Editing a nanobody against a methyltransferase DNA-binding domain protein

The target is a methylated-DNA-[protein]-cysteine S-methyltransferase DNA binding domain-containing protein, or possibly one domain of it. The binder is a nanobody, numbered sequentially along its chain. All structures and binding outcomes here are computed predictions, and none is measured.

Target: MARKSWQEKLADDKDLPRVEKITDKMSKRWGEGTFVIPAPREVDEIMREVPEGKLITINQIRQILAKKHNATIACPITTGIFAWIAAHAAEEARAEGKKDITPWWRTLKTGGILNEKYPGGIERQKELLEKEGHKIIQKGKKYVVADFEKHLIQL

Starting nanobody: QVQLVESGGGLVQAGGSLRLSCTASGYHFVFLDFAWYRQAPGKERELVAAITDDGTTDYADSVKGRFTISRDNTKNTVSLQMDSLKPEDTAVYYCNARRRGARRSETKNFWGQGTQVTVSS

Folding the sequences together gives this model.
């Protein structure tokens, strides 16, 4: 089976971005209005711009994309998936010898939570964040950047 | 790629006030640092005020207490409130945006066209 590389998945924008109406079924959870399904590269672009010492959450990425596309929200499902693809694409590029890679470890789940699905799991993200001066604390099964709100990109 | 448009310049009497505005487009505003520079005829361009993406400000000594830089991330605008204007403040004022990459060596600067501020005696 020929499986697409992570970098190929990241580059495959198909018919995205696309703005759609929030259906009646979705509106109880997401409100009324529109939502944007972003292109994977748009998510990567945002992640790439987070400077050392700063952090961003998936919710903040959604807010930036909603504003860019004049939508009420960005898709709560695909935005996180595309961040996950971008993270793995960055590590794939690094393994190929590229040095200017997306600093994917600076992207967190809402609440400042580390993402076990990112390359190398929690331990790798923790290591990279610690190198940038962050402290990681364990809250039950979750790992959180201590005082993460002080380090977030300001929206 | 980053486009900057200044407005709000003009002629004002000494002791008066002006508010400059700069609208940024073509990039995600929240990732940009901004500054105002000015250049009087025959002089070098000089920093007036700066504001980082997190809102930290810095001012040239000559304008401290008189000028206030601010940003509005909702409207994608940066403003310079200039109070107690002096003839020495006469210059073309430029909006500057700084785009930082993941590494500091990747920093890029973008400039507006400038807006004239003239302070008469």

The target site combines helices and loops. It offers nonpolar side chains (Ile46, Val50, Ile64, Ile153, Leu155), charged ones (Arg48, Glu49, Lys54, Lys67) and a loop from Asp100 to Pro103. Each design is compared with the baseline, the best design up to that point.

1. Binder Asp53, in CDR2, only grazes target Pro51, Lys54, Ile153 and Gln154. What does Asp53Leu do?

Result: It is strongly favored by the calculation and becomes the baseline. Leucine grazes the same residues, so direct contacts do not explain the gain. A nonpolar side chain may be easier to shield from water here. Binder Glu106 also moves away from the like-charged target Asp100, although binder Arg103 approaches target Arg48.

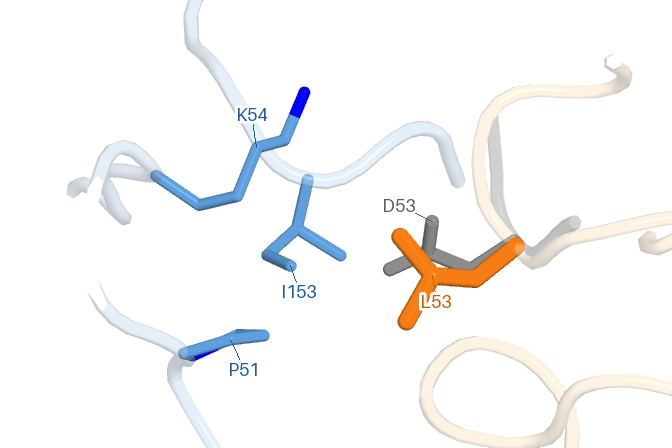
Asp53Leu beside target Pro51, Lys54 and Ile153, with the old side chain gray, the new one orange and target residues blue. Only one of the repeated predictions is pictured each time, with dashes for its possible hydrogen bonds; the discussion ignores those that don't recur across predictions.

2. Binder Asp54, in CDR2, forms a salt bridge with target Lys54. How does the longer acid in Asp54Glu fare?

Result: The edit is predicted to be neutral, and the baseline stands. Glutamate keeps the bridge and also rests against the lysine, whose flexibility probably accommodates either acid.

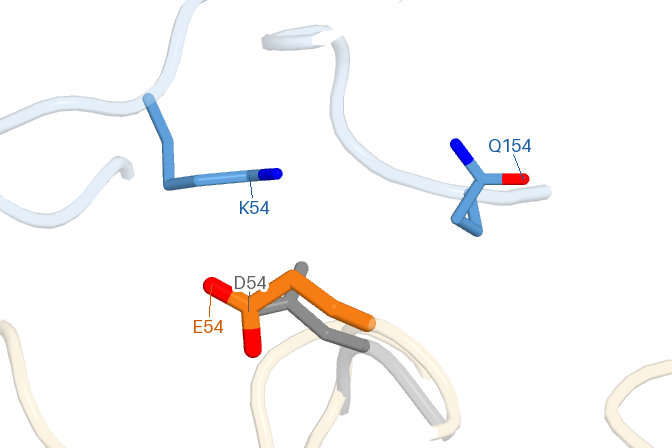
Asp54Glu with target Lys54 and Gln154.

3. Binder Ala102, in CDR3, lightly brushes target Arg48. What follows from Ala102Tyr?

Result: The design scores below the baseline and is dropped. The ring reaches target Asp100 and Pro103, while binder Asn73 loses contact with target Leu155. Fitting the ring may shift the nanobody at a cost that its new contacts do not repay.

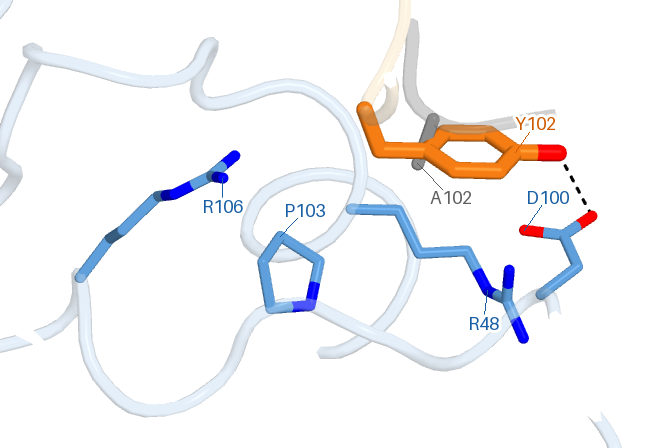
Ala102Tyr with target Arg48, Asp100, Pro103 and Arg106.

4. Binder Phe31, in CDR1, nestles among target Ile46, Glu49, Val50, Ile64 and Ile153. What is the effect of Phe31Leu?

Result: The calculation strongly disfavors it, so phenylalanine stays. Leucine retains only target Ile153, and the backbone of binder Thr74 loses a hydrogen bond to target Lys67. Leucine is hydrophobic too, but probably cannot span this patch as the broad ring does.

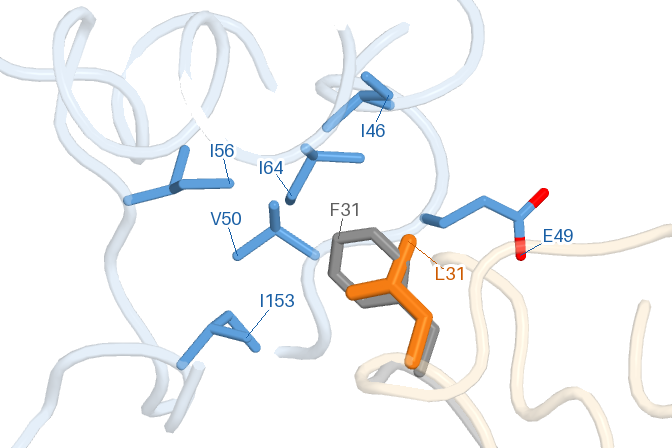
Phe31Leu with target Ile46, Glu49, Val50, Ile56, Ile64 and Ile153.

5. Binder Arg104, in CDR3, has only a glancing contact with target Asp100. How does Arg104Tyr compare?

Result: It scores about level with the baseline and is not kept. Tyrosine is just as loosely associated with target Asp100, which suggests that neither side chain contributes much in this pose.

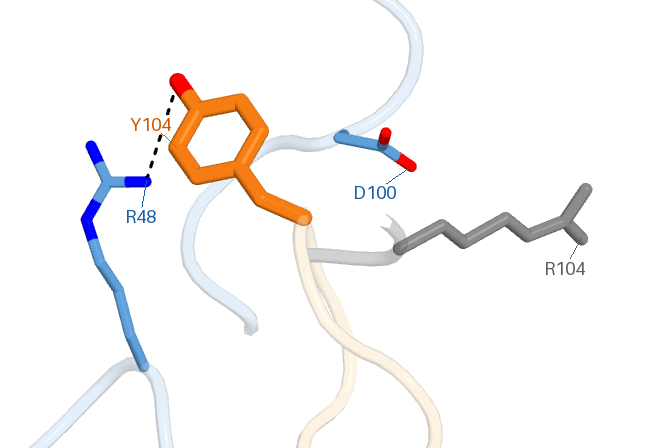
Arg104Tyr with target Arg48 and Asp100.

6. Binder Ala102 still sits at the edge of target Arg48. What does Ala102Gln bring?

Result: The predicted effect is neutral, and alanine remains. Glutamine hydrogen-bonds to the backbone of target Ile101, but binder Arg103 loses its contact with target Asp100 and moves away from target Arg48. The gains and losses may cancel.

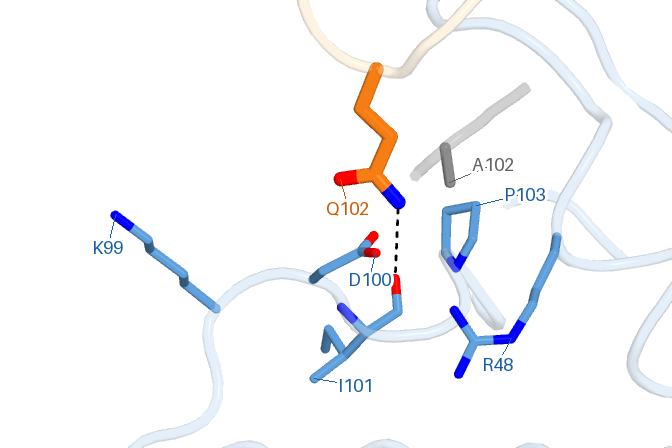
Ala102Gln with target Arg48, Lys99, Asp100, Ile101 and Pro103.

7. Binder Phe31 lies against target Glu49 and the nonpolar Ile46, Val50, Ile64 and Ile153. What happens with Phe31Val?

Result: This design scores far below the baseline and is set aside. The calculation cannot place it reliably on the target, so no new contacts can be described. Together with the leucine result, this suggests that smaller aliphatic side chains leave too much of the patch uncovered.

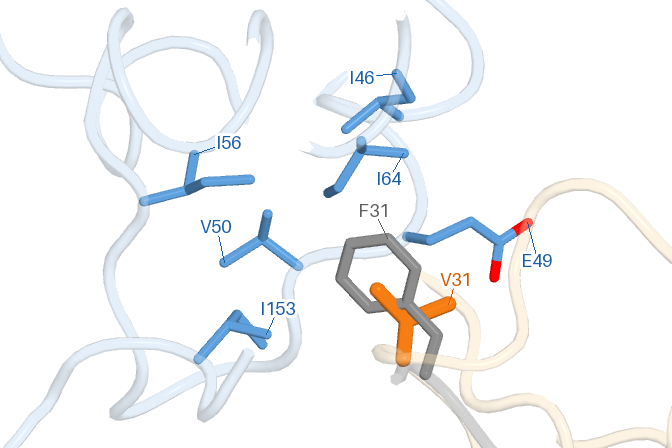
Phe31Val with target Ile46, Glu49, Val50, Ile56, Ile64 and Ile153.

8. Binder Arg103, in CDR3, touches target Asp100 and Arg48, bringing positive charges close together. How does Arg103Tyr fare?

Result: It is predicted to be beneficial and joins Leu53 in the baseline. Tyrosine lies against target Asp100 and Ile101 and hydrogen-bonds to the Ile101 backbone. Binder Ala102 now meets target Pro103, and its backbone hydrogen-bonds to target Arg106, while binder Leu53 settles against target Lys54. Relief of the repulsion and a closer loop fit probably both help.

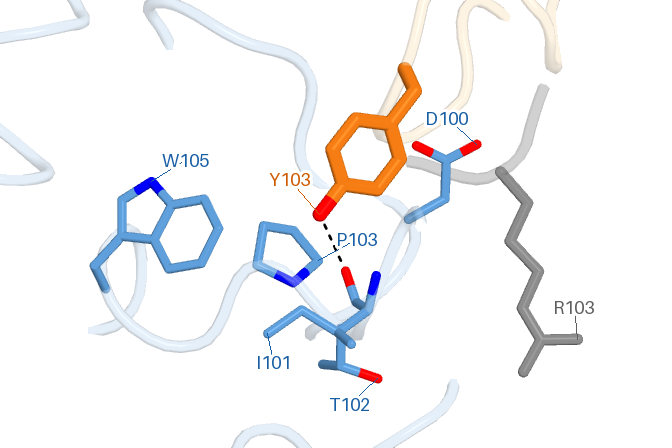
Arg103Tyr, with the old binder laid onto the new pose, beside target Asp100, Ile101, Thr102, Pro103 and Trp105.

9. Binder Glu106, in CDR3, now forms a salt bridge with target Arg48 but also lies near the acidic target Asp100. What does Glu106Gly do?

Result: The edit is disfavored by the calculation and discarded. Glycine makes no lasting contact, and binder Ala102 loses its hold on target Pro103 and Arg106. The bridge is probably worth more than the repulsion costs, and glycine may also loosen the loop.

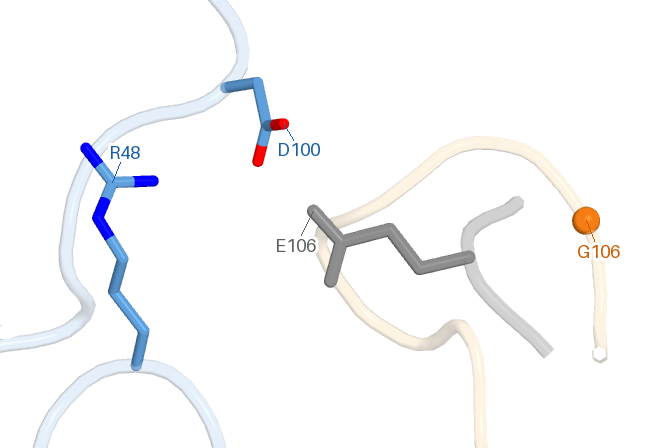
Glu106Gly with target Arg48 and Asp100.

10. Binder Arg99, in CDR3, makes a salt bridge with target Glu49. How does Arg99Lys compare?

Result: The calculation finds little difference, so arginine stays. Lysine forms the same bridge, suggesting that either long, positively charged side chain serves.

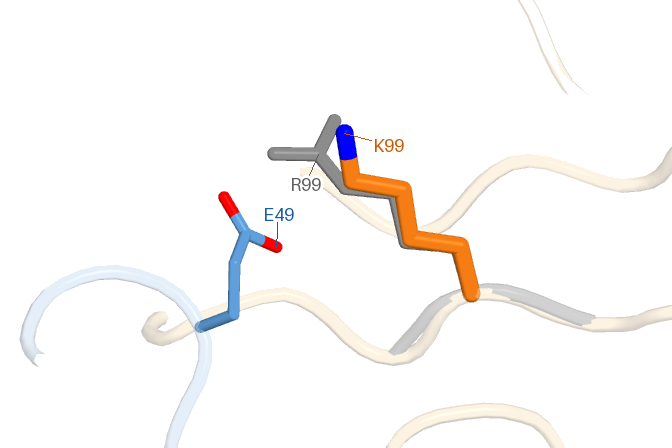
Arg99Lys with target Glu49.

11. Binder Ala102 now rests on target Pro103, with its backbone bonded to target Arg106. What does Ala102Tyr do in this setting?

Result: It is predicted to be strongly deleterious and is not adopted. The ring again meets target Asp100 and Pro103, but the bond to Arg106 disappears. So do binder Tyr103's bond to target Ile101 and binder Arg100's contact with target Pro51. The penalty may be larger than before because there is now a closer fit to disturb.

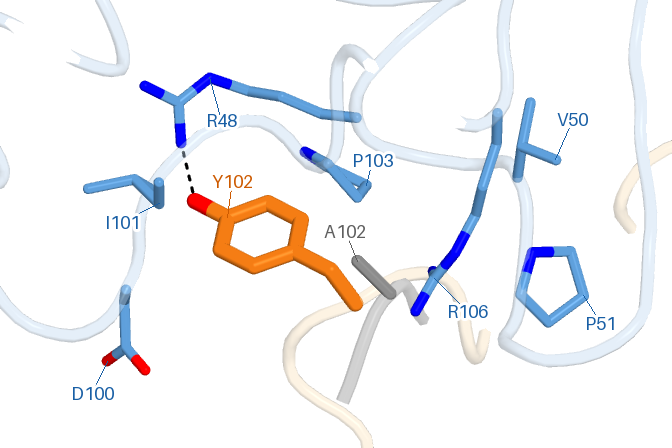
Ala102Tyr with target Arg48, Val50, Pro51, Asp100, Ile101, Pro103 and Arg106.

12. Binder Tyr103 lies along target Asp100 and Ile101 and bonds to the Ile101 backbone. What follows from Tyr103Lys?

Result: Lysine scores below tyrosine, which is retained. It hydrogen-bonds to the backbone of target Lys99 instead, giving up the ring's contacts, and binder Glu106 loses its bridge to target Arg48. Like arginine, this flexible cation seems to fit the target loop less well than a neutral ring.

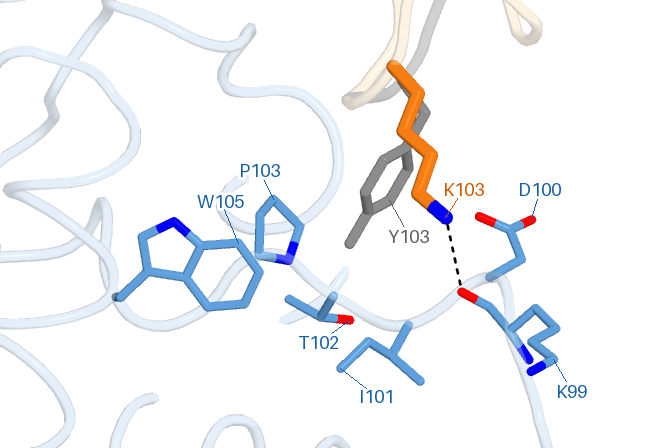
Tyr103Lys with target Lys99, Asp100, Ile101, Thr102, Pro103 and Trp105.

13. Binder Leu53 leans against target Lys54. With binder Tyr103 present, what does the reversion Leu53Asp do?

Result: The calculation disfavors it, and leucine stays. Aspartate only skims target Lys54, Ile153 and Gln154, forming no salt bridge despite the nearby lysine. Leucine probably suits the hydrocarbon part of that lysine better.

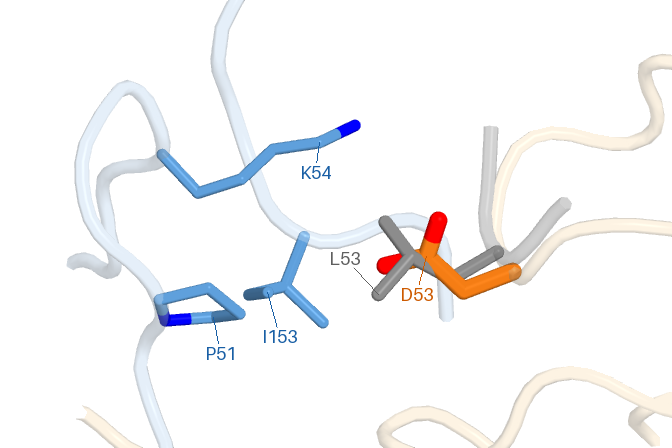
Leu53Asp with target Pro51, Lys54 and Ile153.

14. Binder Arg104 has no persistent target contact in the current baseline. What is the effect of Arg104Phe?

Result: The design scores far below the baseline and is dropped. Phenylalanine engages target Lys99 and Asp100, while binder Ala102 loses target Pro103 and Arg106, and binder Leu53 loses target Lys54. The new contact may pull CDR3 out of position. Ring size alone is an unlikely explanation, since tyrosine is neutral on the earlier baseline.

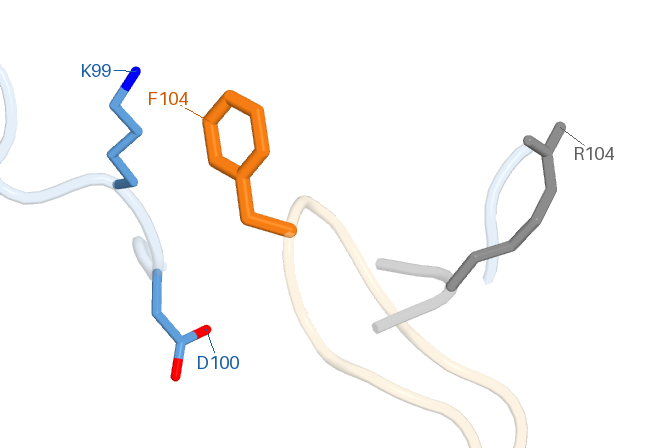
Arg104Phe, with the old binder laid onto the new pose, beside target Lys99 and Asp100.

15. Binder Leu53 contacts target Lys54, which also pairs with binder Asp54. How does Leu53Phe fare?

Result: A strongly deleterious effect is predicted, so the baseline holds. The ring touches target Pro51 as well as Lys54, but binder Asp54 loses its salt bridge. The extra bulk probably disrupts that pairing, so hydrophobicity appears to help here only at a moderate size.

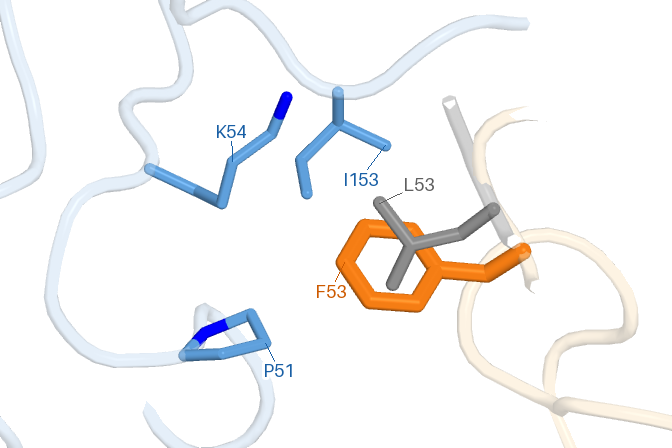
Leu53Phe with target Pro51, Lys54 and Ile153.

16. Binder Ala102 touches target Pro103 and bonds through its backbone to target Arg106. What does adding a hydroxyl with Ala102Ser do?

Result: Serine scores below alanine and is not carried forward. It hydrogen-bonds to the backbone of target Arg48 in place of those contacts. Binder Tyr103 loses its bond to target Ile101, and binder Glu106 its salt bridge. Small size is apparently not enough, as the new bond may redirect the loop.

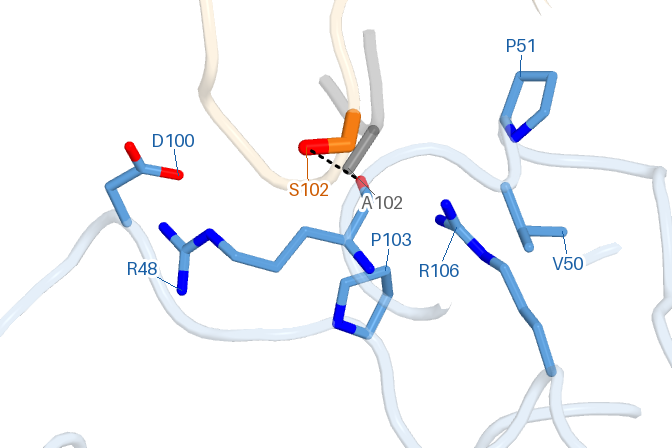
Ala102Ser with target Arg48, Val50, Pro51, Asp100, Pro103 and Arg106.

17. Binder Arg104 makes no lasting contact with the target. How does Arg104His compare?

Result: It is predicted to be neutral, leaving the baseline unchanged. Histidine just brushes target Glu52, and the existing contacts survive. This position seems to tolerate replacements that stay largely clear of the target.

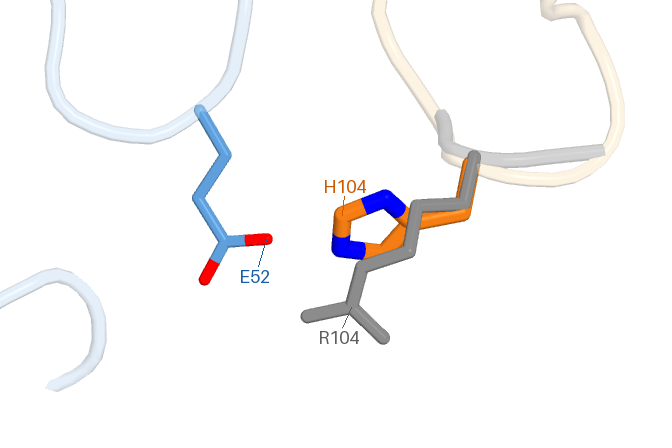
Arg104His with target Glu52.

18. Binder Gly101, in CDR3, makes faint contact with target Glu49 and Pro51. What happens with Gly101Asp?

Result: The edit is strongly disfavored by the calculation, and glycine remains. Aspartate finds no stable partner, binder Ala102 loses target Pro103 and Arg106, and binder Tyr103 loses its bond to target Ile101. The loop may need a backbone shape that glycine allows, or target Glu49 may repel the acid. This design cannot separate the two explanations.

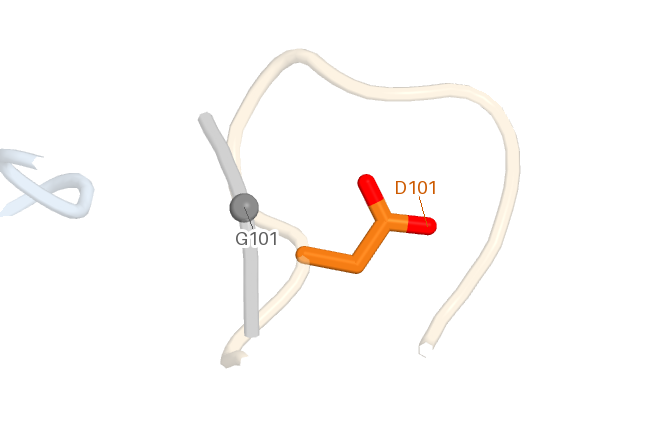
Gly101Asp, with the old binder laid onto the new pose and no target residue near enough to draw.

The best design overall is Asp53Leu/Arg103Tyr. It scores far above the starting nanobody, and its interface is predicted with confidence.

Final nanobody: QVQLVESGGGLVQAGGSLRLSCTASGYHFVFLDFAWYRQAPGKERELVAAITLDGTTDYADSVKGRFTISRDNTKNTVSLQMDSLKPEDTAVYYCNARRRGAYRSETKNFWGQGTQVTVSS

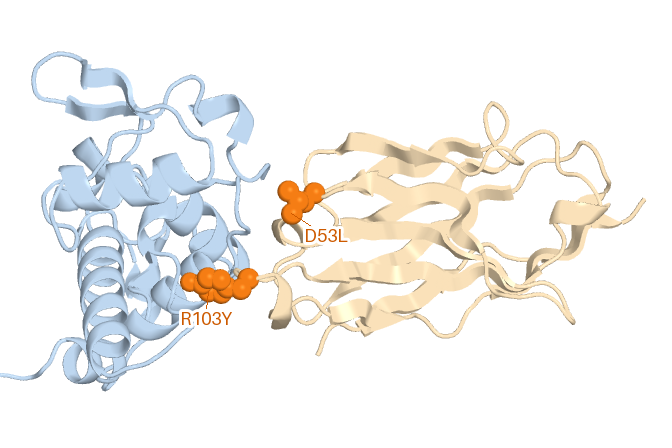
The final complex, with the target pale blue, the binder pale orange and the side chains that differ from the start as orange spheres.

What the predictions favor for this target begins with a broad aromatic side chain at binder position 31, covering target Ile46, Val50, Ile64 and Ile153. Binder Tyr27, His28 and Val30 surround it, and framework Asn73, Thr74 and Asn76 hydrogen-bond to target Lys67, though none of these is tested by an edit. In CDR2, the calculation prefers leucine at 53 and accepts either acid at 54, both facing target Lys54.

In CDR3, it accepts arginine or lysine at 99 for target Glu49 and prefers glutamate to glycine at 106, opposite target Arg48. It favors Gly101, Ala102 and Tyr103, which together appear to fit the nanobody against the target loop from Asp100 to Pro103.

The predictions advise against smaller aliphatic residues at binder position 31, aspartate or phenylalanine at 53, aspartate at 101, tyrosine or serine at 102, a positive charge at 103 and phenylalanine at 104. In these models, a new contact is seldom worth having if it displaces those already made by its neighbors.